# Fitting a nanobody to the strands of Veg

This site on the Veg protein from Eubacteriales poses a mixed chemical problem. Its strands expose backbone groups and hydroxyls beside a small hydrophobic patch, with charges of both signs nearby. A binder must cover the patch while satisfying the polar groups it buries. All structures and outcomes here are computed predictions, not measurements.

Target sequence: MIGQNGLASIKANIENHVGEKVTLKSNGGRKKIVVNNGVIEKTYPSIFVVRLDSDTQRTVTYSYSDVLTKSVQIVFGA

Starting nanobody: QVQLQESGGGLVQAGGSLRLSCAASGNISGLRDMGWYRQAPGKEREFVAAIPRSGETVYADSVKGRFTISRDNAKNTVYLQMNSLKPEDTAVYYCASGSLGYWGQGTQVTVSS

The two are predicted to dock like this:
Amino acid sequence: MIGQNGLASIKANIENHVGEKVTLKSNGGRKKIVVNNGVIEKTYPSIFVVRLDSDTQRTVTYSYSDVLTKSVQIVFGA
Amino acid sequence: QVQLQESGGGLVQAGGSLRLSCAASGNISGLRDMGWYRQAPGKEREFVAAIPRSGETVYADSVKGRFTISRDNAKNTVYLQMNSLKPEDTAVYYCASGSLGYWGQGTQVTVSS
């Protein structure tokens, strides 16, 4: 779509990868970088839930808008 | 560093209400998303509610319509209003910016039947 923001495209792409491995790099500023590896478990209208490889008893949420602004960088696959 | 402090947990009868608070302190300028998670004995830690920096508040299906997340930016505090509580809501509740690895120590909520 011409003139759209990329949020709908990001959301659709992540929804298409539910159940698949991802790497997520979160930039919190002030040199705060967090890298998580996991599986996209569930999506909601503004966020998605990732189950962590390092601790399968835990999930972490990410927002689609943070992916849009590149505060979160996402790489699909393992 | 960021410190997150939960409060407001306790024992309540089914059908009752509690309000949890999460005060953020320290170098909080980088905080974006805030949310609540919970972990019942013998179960996985699960998402409850989120209030992203931008975008809509979000609720897990199991709490939608009963719980409300809100934020007071002047106090750097996030709230979880829990109404119509059920025994299955019994858990330790954690305040977090989970994508950045900031977690509170948790507050116990116990709902008796």

Numbering runs sequentially along each chain, without an antibody scheme. Target residues carry the prefix Veg, and all others are the nanobody's. Each trial is compared with the baseline, the best design so far.

## Trial 1: S99K

S99, in CDR3, rests against Veg Y62. With lysine, predicted affinity is far lower, and the model finds no reliable binding mode. A cation here may disturb the salt bridge between the nanobody's R32 and Veg D66.

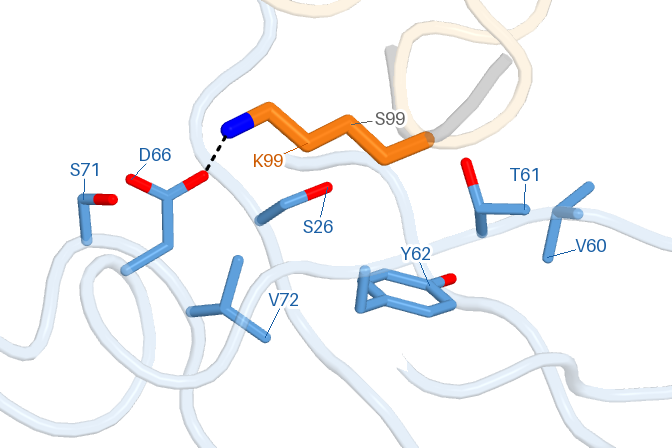
S99K near Veg Y62 and D66, with the old side chain gray, the new one orange and target residues blue. Each close-up shows one of several predicted models, with close polar atoms joined by dashes; only those that persist from model to model count as bonds in the text.

## Trial 2: E56D

E56, in CDR2, hydrogen-bonds through its backbone to Veg S46. Shortening it leaves predicted affinity about the same, and the baseline stands. D56 only grazes Veg S46, and S54 loses its hydrogen bond to Veg S65, suggesting that neither bond contributes much.

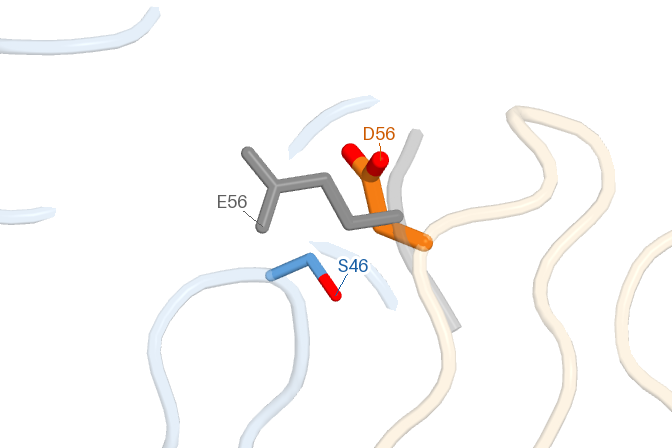
E56D beside Veg S46.

## Trial 3: G30K + R32E + Y59W + Y102E

In CDR1, G30 brushes Veg G28, while R32 pairs with Veg D66, touches Veg S71 and bonds to the Veg N27 backbone. Y59 in CDR2 grazes Veg Y44, and Y102 in CDR3 lies against Veg K32. Together, the mutations are expected to reduce affinity sharply. No convincing complex emerges. Repulsion between E32 and Veg D66 is plausible, though not isolated.

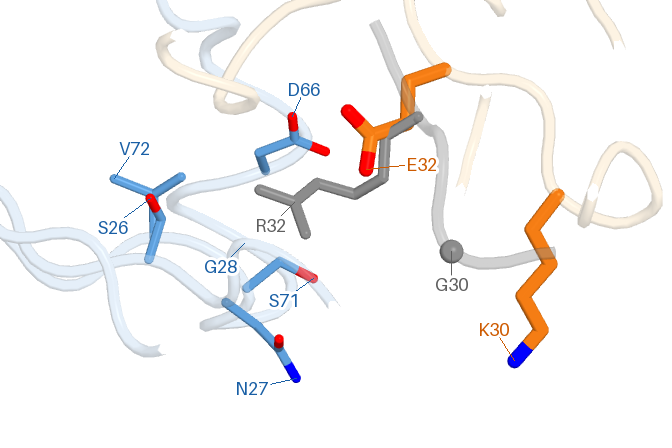
R32E and G30K near Veg N27, G28 and D66.

## Trial 4: S99F

An aromatic ring replaces the serine next to Veg Y62. By the model, this variant is less likely to bind. Its placement is uncertain, perhaps because the rigid ring fits poorly against the strands.

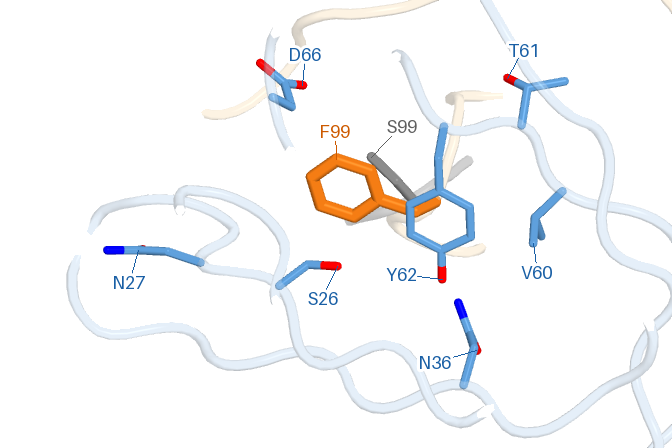
S99F near Veg S26, N36 and Y62.

## Trial 5: V58I

V58, in CDR2, covers the hydrophobic patch of Veg Y44 and Veg I47. Predicted affinity is essentially unchanged, so valine stays. Isoleucine keeps both contacts, apparently gaining little from its extra carbon, while S54 and E56 lose their hydrogen bonds to the target.

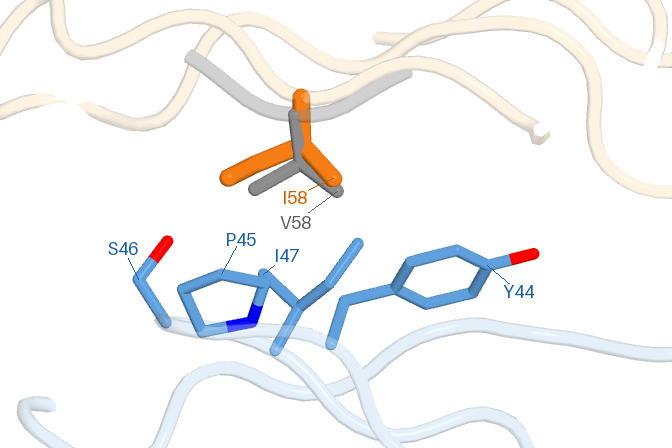
V58I beside Veg Y44 and I47.

## Trial 6: S99R

The serine against Veg Y62 becomes arginine. Predicted affinity falls steeply, leaving no dependable pose. The parallel with lysine suggests that positive charge is especially unwelcome here.

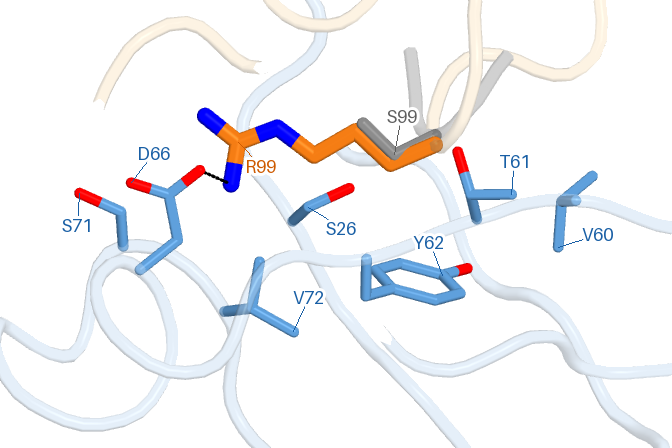
S99R near Veg Y62, D66 and S71.

## Trial 7: P52D

P52, in CDR2, lightly touches Veg S46, Veg I47 and Veg S63. Aspartate is expected to reduce affinity. The complex is poorly defined, but burying a carboxylate beside isoleucine and losing proline's rigidity could both be costly.

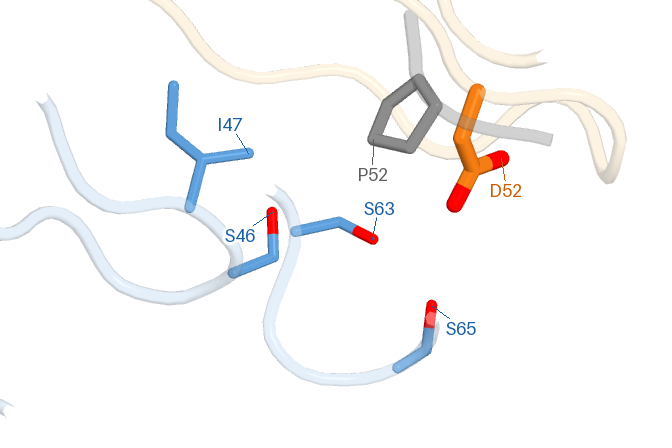
P52D near Veg S46, I47 and S63.

## Trial 8: S99T

Threonine keeps the hydroxyl beside Veg Y62 and adds a methyl group. Predicted affinity is lower, and the model cannot place the nanobody reliably. Branching so near the backbone may crowd the loop.

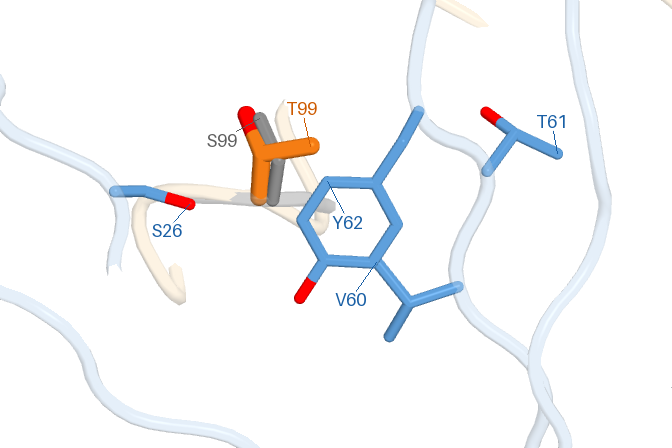
S99T near Veg V60, T61 and Y62.

## Trial 9: Y59H

Y59 sits at the rim, just reaching Veg Y44. Histidine is expected to enhance affinity, and Y59H joins the baseline. H59 makes equally little contact, but D33 gains a hydrogen bond to the Veg S63 backbone. The benefit may be indirect, through a shift in how the nanobody sits.

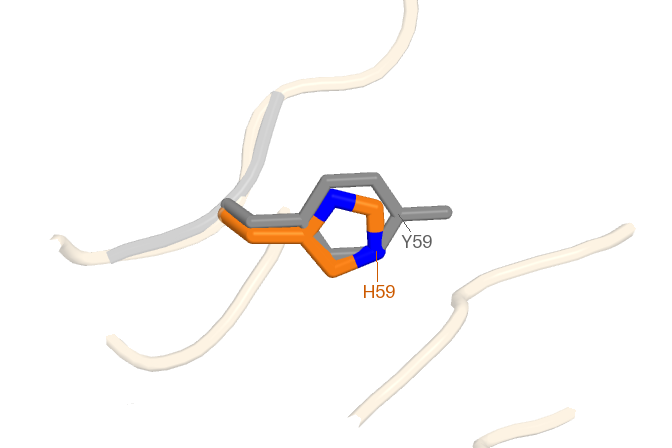
Y59H, with no target residue close enough to draw.

## Trial 10: Y102G

Glycine removes the ring lying against Veg K32. The model makes this design less likely to bind. G102 has no steady contact, the S99 packing against Veg Y62 disappears, and framework D61 loses its salt bridge to Veg K42. New hydrogen bonds to Veg Q57 and Veg N36 apparently do not compensate.

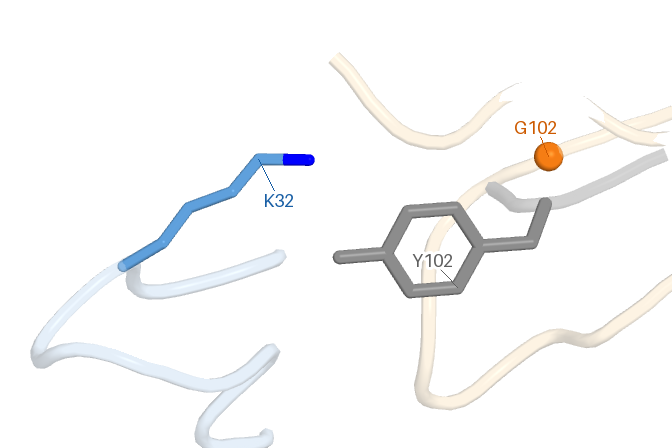
Y102G beside Veg K32.

## Trial 11: Y102Q

A flexible amide replaces the same ring on Veg K32. Predicted affinity is much lower, with no trustworthy pose. Glutamine probably lacks the broad face that suits lysine's aliphatic stem, though the contacts do not explain why it fares worse than glycine.

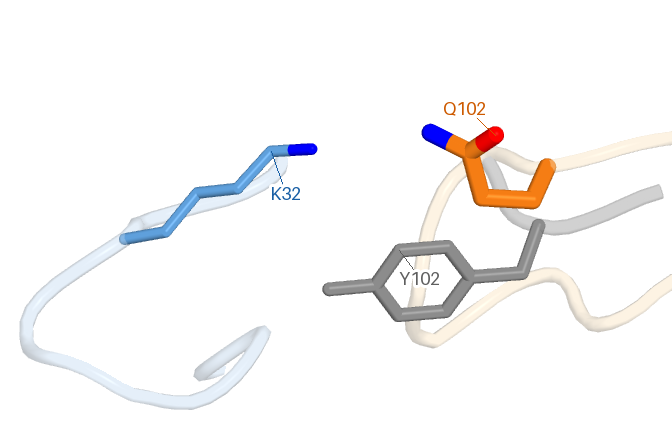
Y102Q beside Veg K32.

## Trial 12: G30N + S54H + S99H + Y102D

G30 and S54 skim Veg G28 and Veg S65, respectively. S99 touches Veg Y62 and now bonds through its backbone to Veg N36, while Y102 covers Veg K32. This combination is far less likely to bind, by the model, and has no settled orientation. Earlier single mutations make positions 99 and 102 the suspects, but their shares cannot be separated.

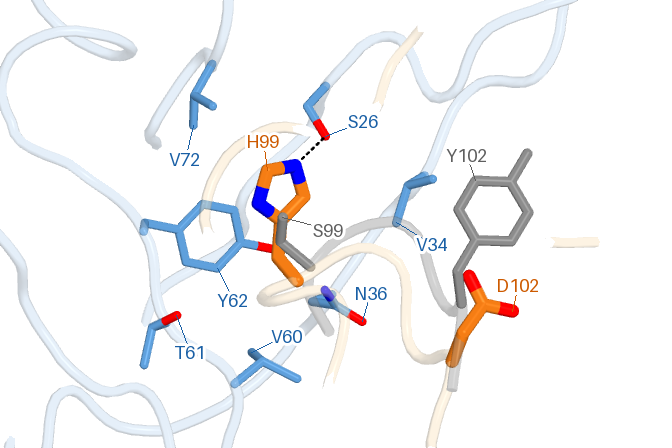
S99H and Y102D near Veg V34, N36 and Y62.

## Trial 13: D33N

D33, in CDR1, hydrogen-bonds to the backbone and side chain of Veg S63, close to Veg D66. Predicted affinity is higher with asparagine, which is carried forward. N33 bonds to the backbone and hydroxyl of Veg T61 and leans on Veg S63, while A50 and P52 close onto Veg I47. The neutral amide probably relieves repulsion from Veg D66 while preserving hydrogen bonding.

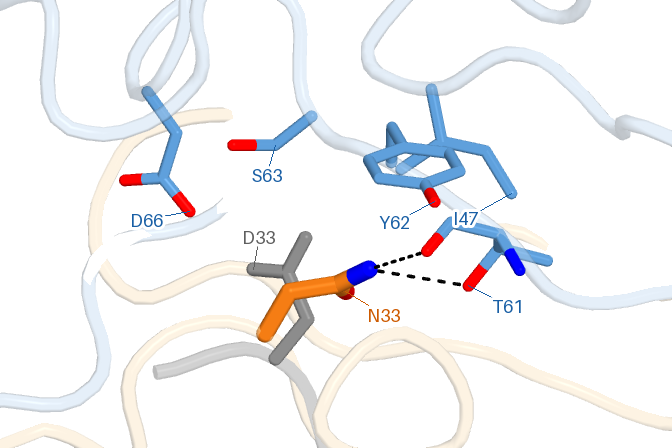
D33N near Veg T61, S63 and D66.

## Trial 14: N27R + N33D + V58S + S99G

N27, in CDR1, touches Veg R30, N33 bonds to Veg T61, V58 covers the hydrophobic patch, and S99 meets Veg N36 and Veg Y62. The set is expected to reduce affinity. R27 now faces a like charge in Veg R30, as does D33 in Veg D66. S58 trades Veg I47 for hydrogen bonds to Veg S46, and G99 pairs backbones with Veg T61. Repulsion and lost packing may together outweigh the new bonds.

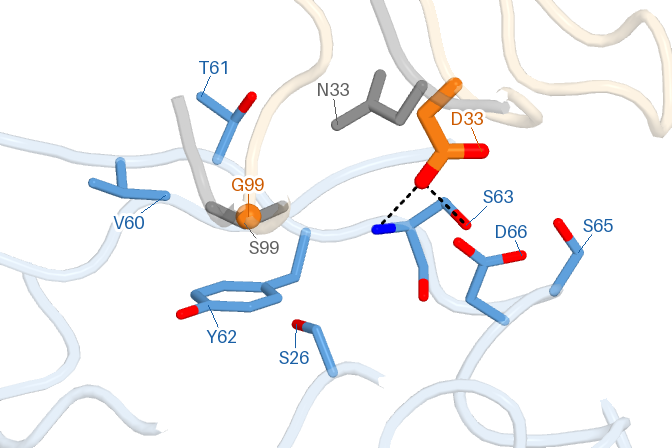
S99G and N33D near Veg T61, Y62, S63 and D66.

## Trial 15: P52L

P52 now rests on Veg I47. Leucine lowers predicted affinity. It keeps that contact and reaches Veg S63, but N33 loses its hold on Veg T61 and Veg S63. The larger side chain seems to displace a useful neighbor.

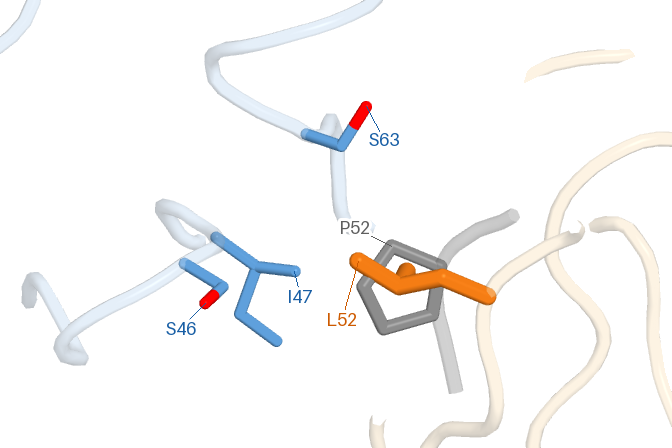
P52L near Veg S46, I47 and S63.

## Trial 16: I28T + E56D + G98S + S99E

I28, in CDR1, has no steady target contact, and the E56 backbone bonds to Veg S46. In CDR3, G98 grazes Veg V60, while S99 meets Veg N36 and Veg Y62. By the model, this design is more likely to bind, and all four mutations enter the baseline.

T28 still lacks a steady contact, and D56 keeps the backbone bond. S98 settles against Veg V60 and bonds to the Veg T61 backbone, contacts that framework Y37 gives up. E99 lies along Veg S26 and Veg Y62 despite nearby Veg D66, and backbone bonds to Veg N36 and Veg S65 are lost. Better CDR3 packing is a plausible explanation, but no single mutation can take the credit.

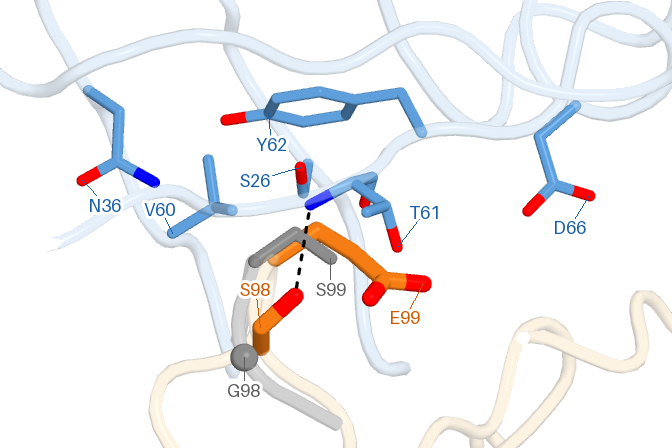
S99E and G98S near Veg S26, V60, T61 and Y62.

## Trial 17: Y102V

A short, branched hydrophobe replaces the tyrosine on Veg K32. Predicted affinity drops. V102 makes no lasting contact and P52 leaves Veg I47, although L100 gains Veg V34 and the E99 backbone bonds to Veg N36. Hydrophobicity without the ring's reach seems insufficient.

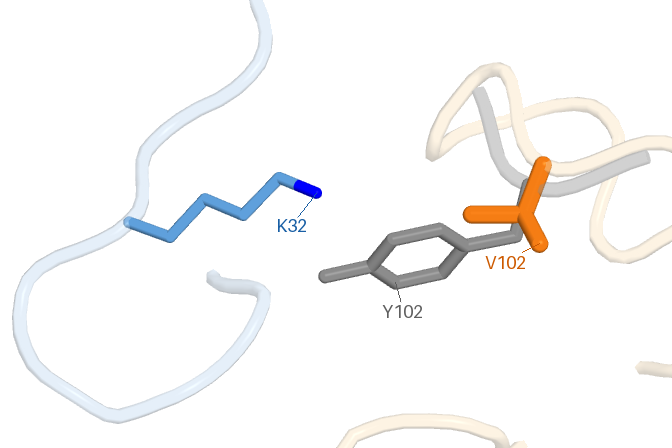
Y102V beside Veg K32.

## Trial 18: N33R

N33 bonds to both the backbone and hydroxyl of Veg T61. Arginine is expected to reduce affinity greatly, and no credible complex forms. Although its charge complements Veg D66, it is probably too long for this space.

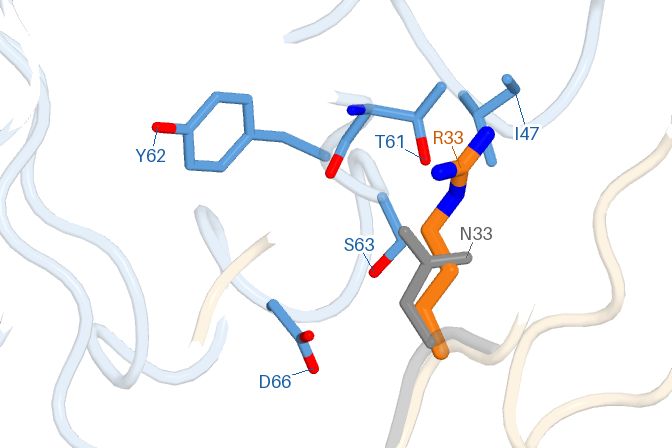
N33R laid onto the baseline's pose, near Veg T61, S63 and D66.

## The design with I28T + D33N + E56D + Y59H + G98S + S99E

The best design comes from trial 16. Its predicted affinity is far higher than the starting nanobody's, and its interface is modelled with confidence.

Final sequence: QVQLQESGGGLVQAGGSLRLSCAASGNTSGLRNMGWYRQAPGKEREFVAAIPRSGDTVHADSVKGRFTISRDNAKNTVYLQMNSLKPEDTAVYYCASSELGYWGQGTQVTVSS

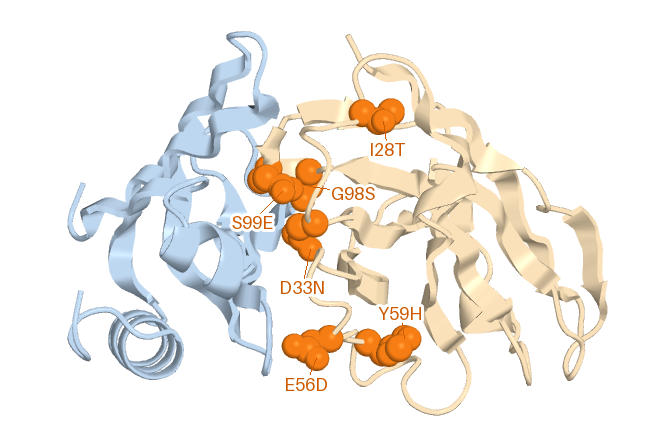
The final complex, with Veg pale blue, the nanobody pale orange and side chains that differ from the start as orange spheres.

## What Veg asks of a binder

The predictions favor compact, neutral hydrogen-bonding groups facing Veg T61: asparagine at 33 and, less certainly, serine at 98, alongside Y37. They also favor nonpolar cover for Veg I47 from F47, A50, P52 and V58, with F47 and V58 reaching Veg Y44. Position 58 accepts isoleucine, whereas proline at 52 outperforms aspartate and leucine. At the rim, histidine is preferred to tyrosine at 59, and Y102 against Veg K32 beats every replacement tried.

Salt bridges join R32 to Veg D66, E44 to Veg R51 and D61 to Veg K42, though none is tested alone. Position 99 is selective: serine serves, and glutamate is accommodated with its companion mutations. The predictions argue against cations, phenylalanine or threonine at 99, against aspartate or arginine at 33, and against removing the ring at 102.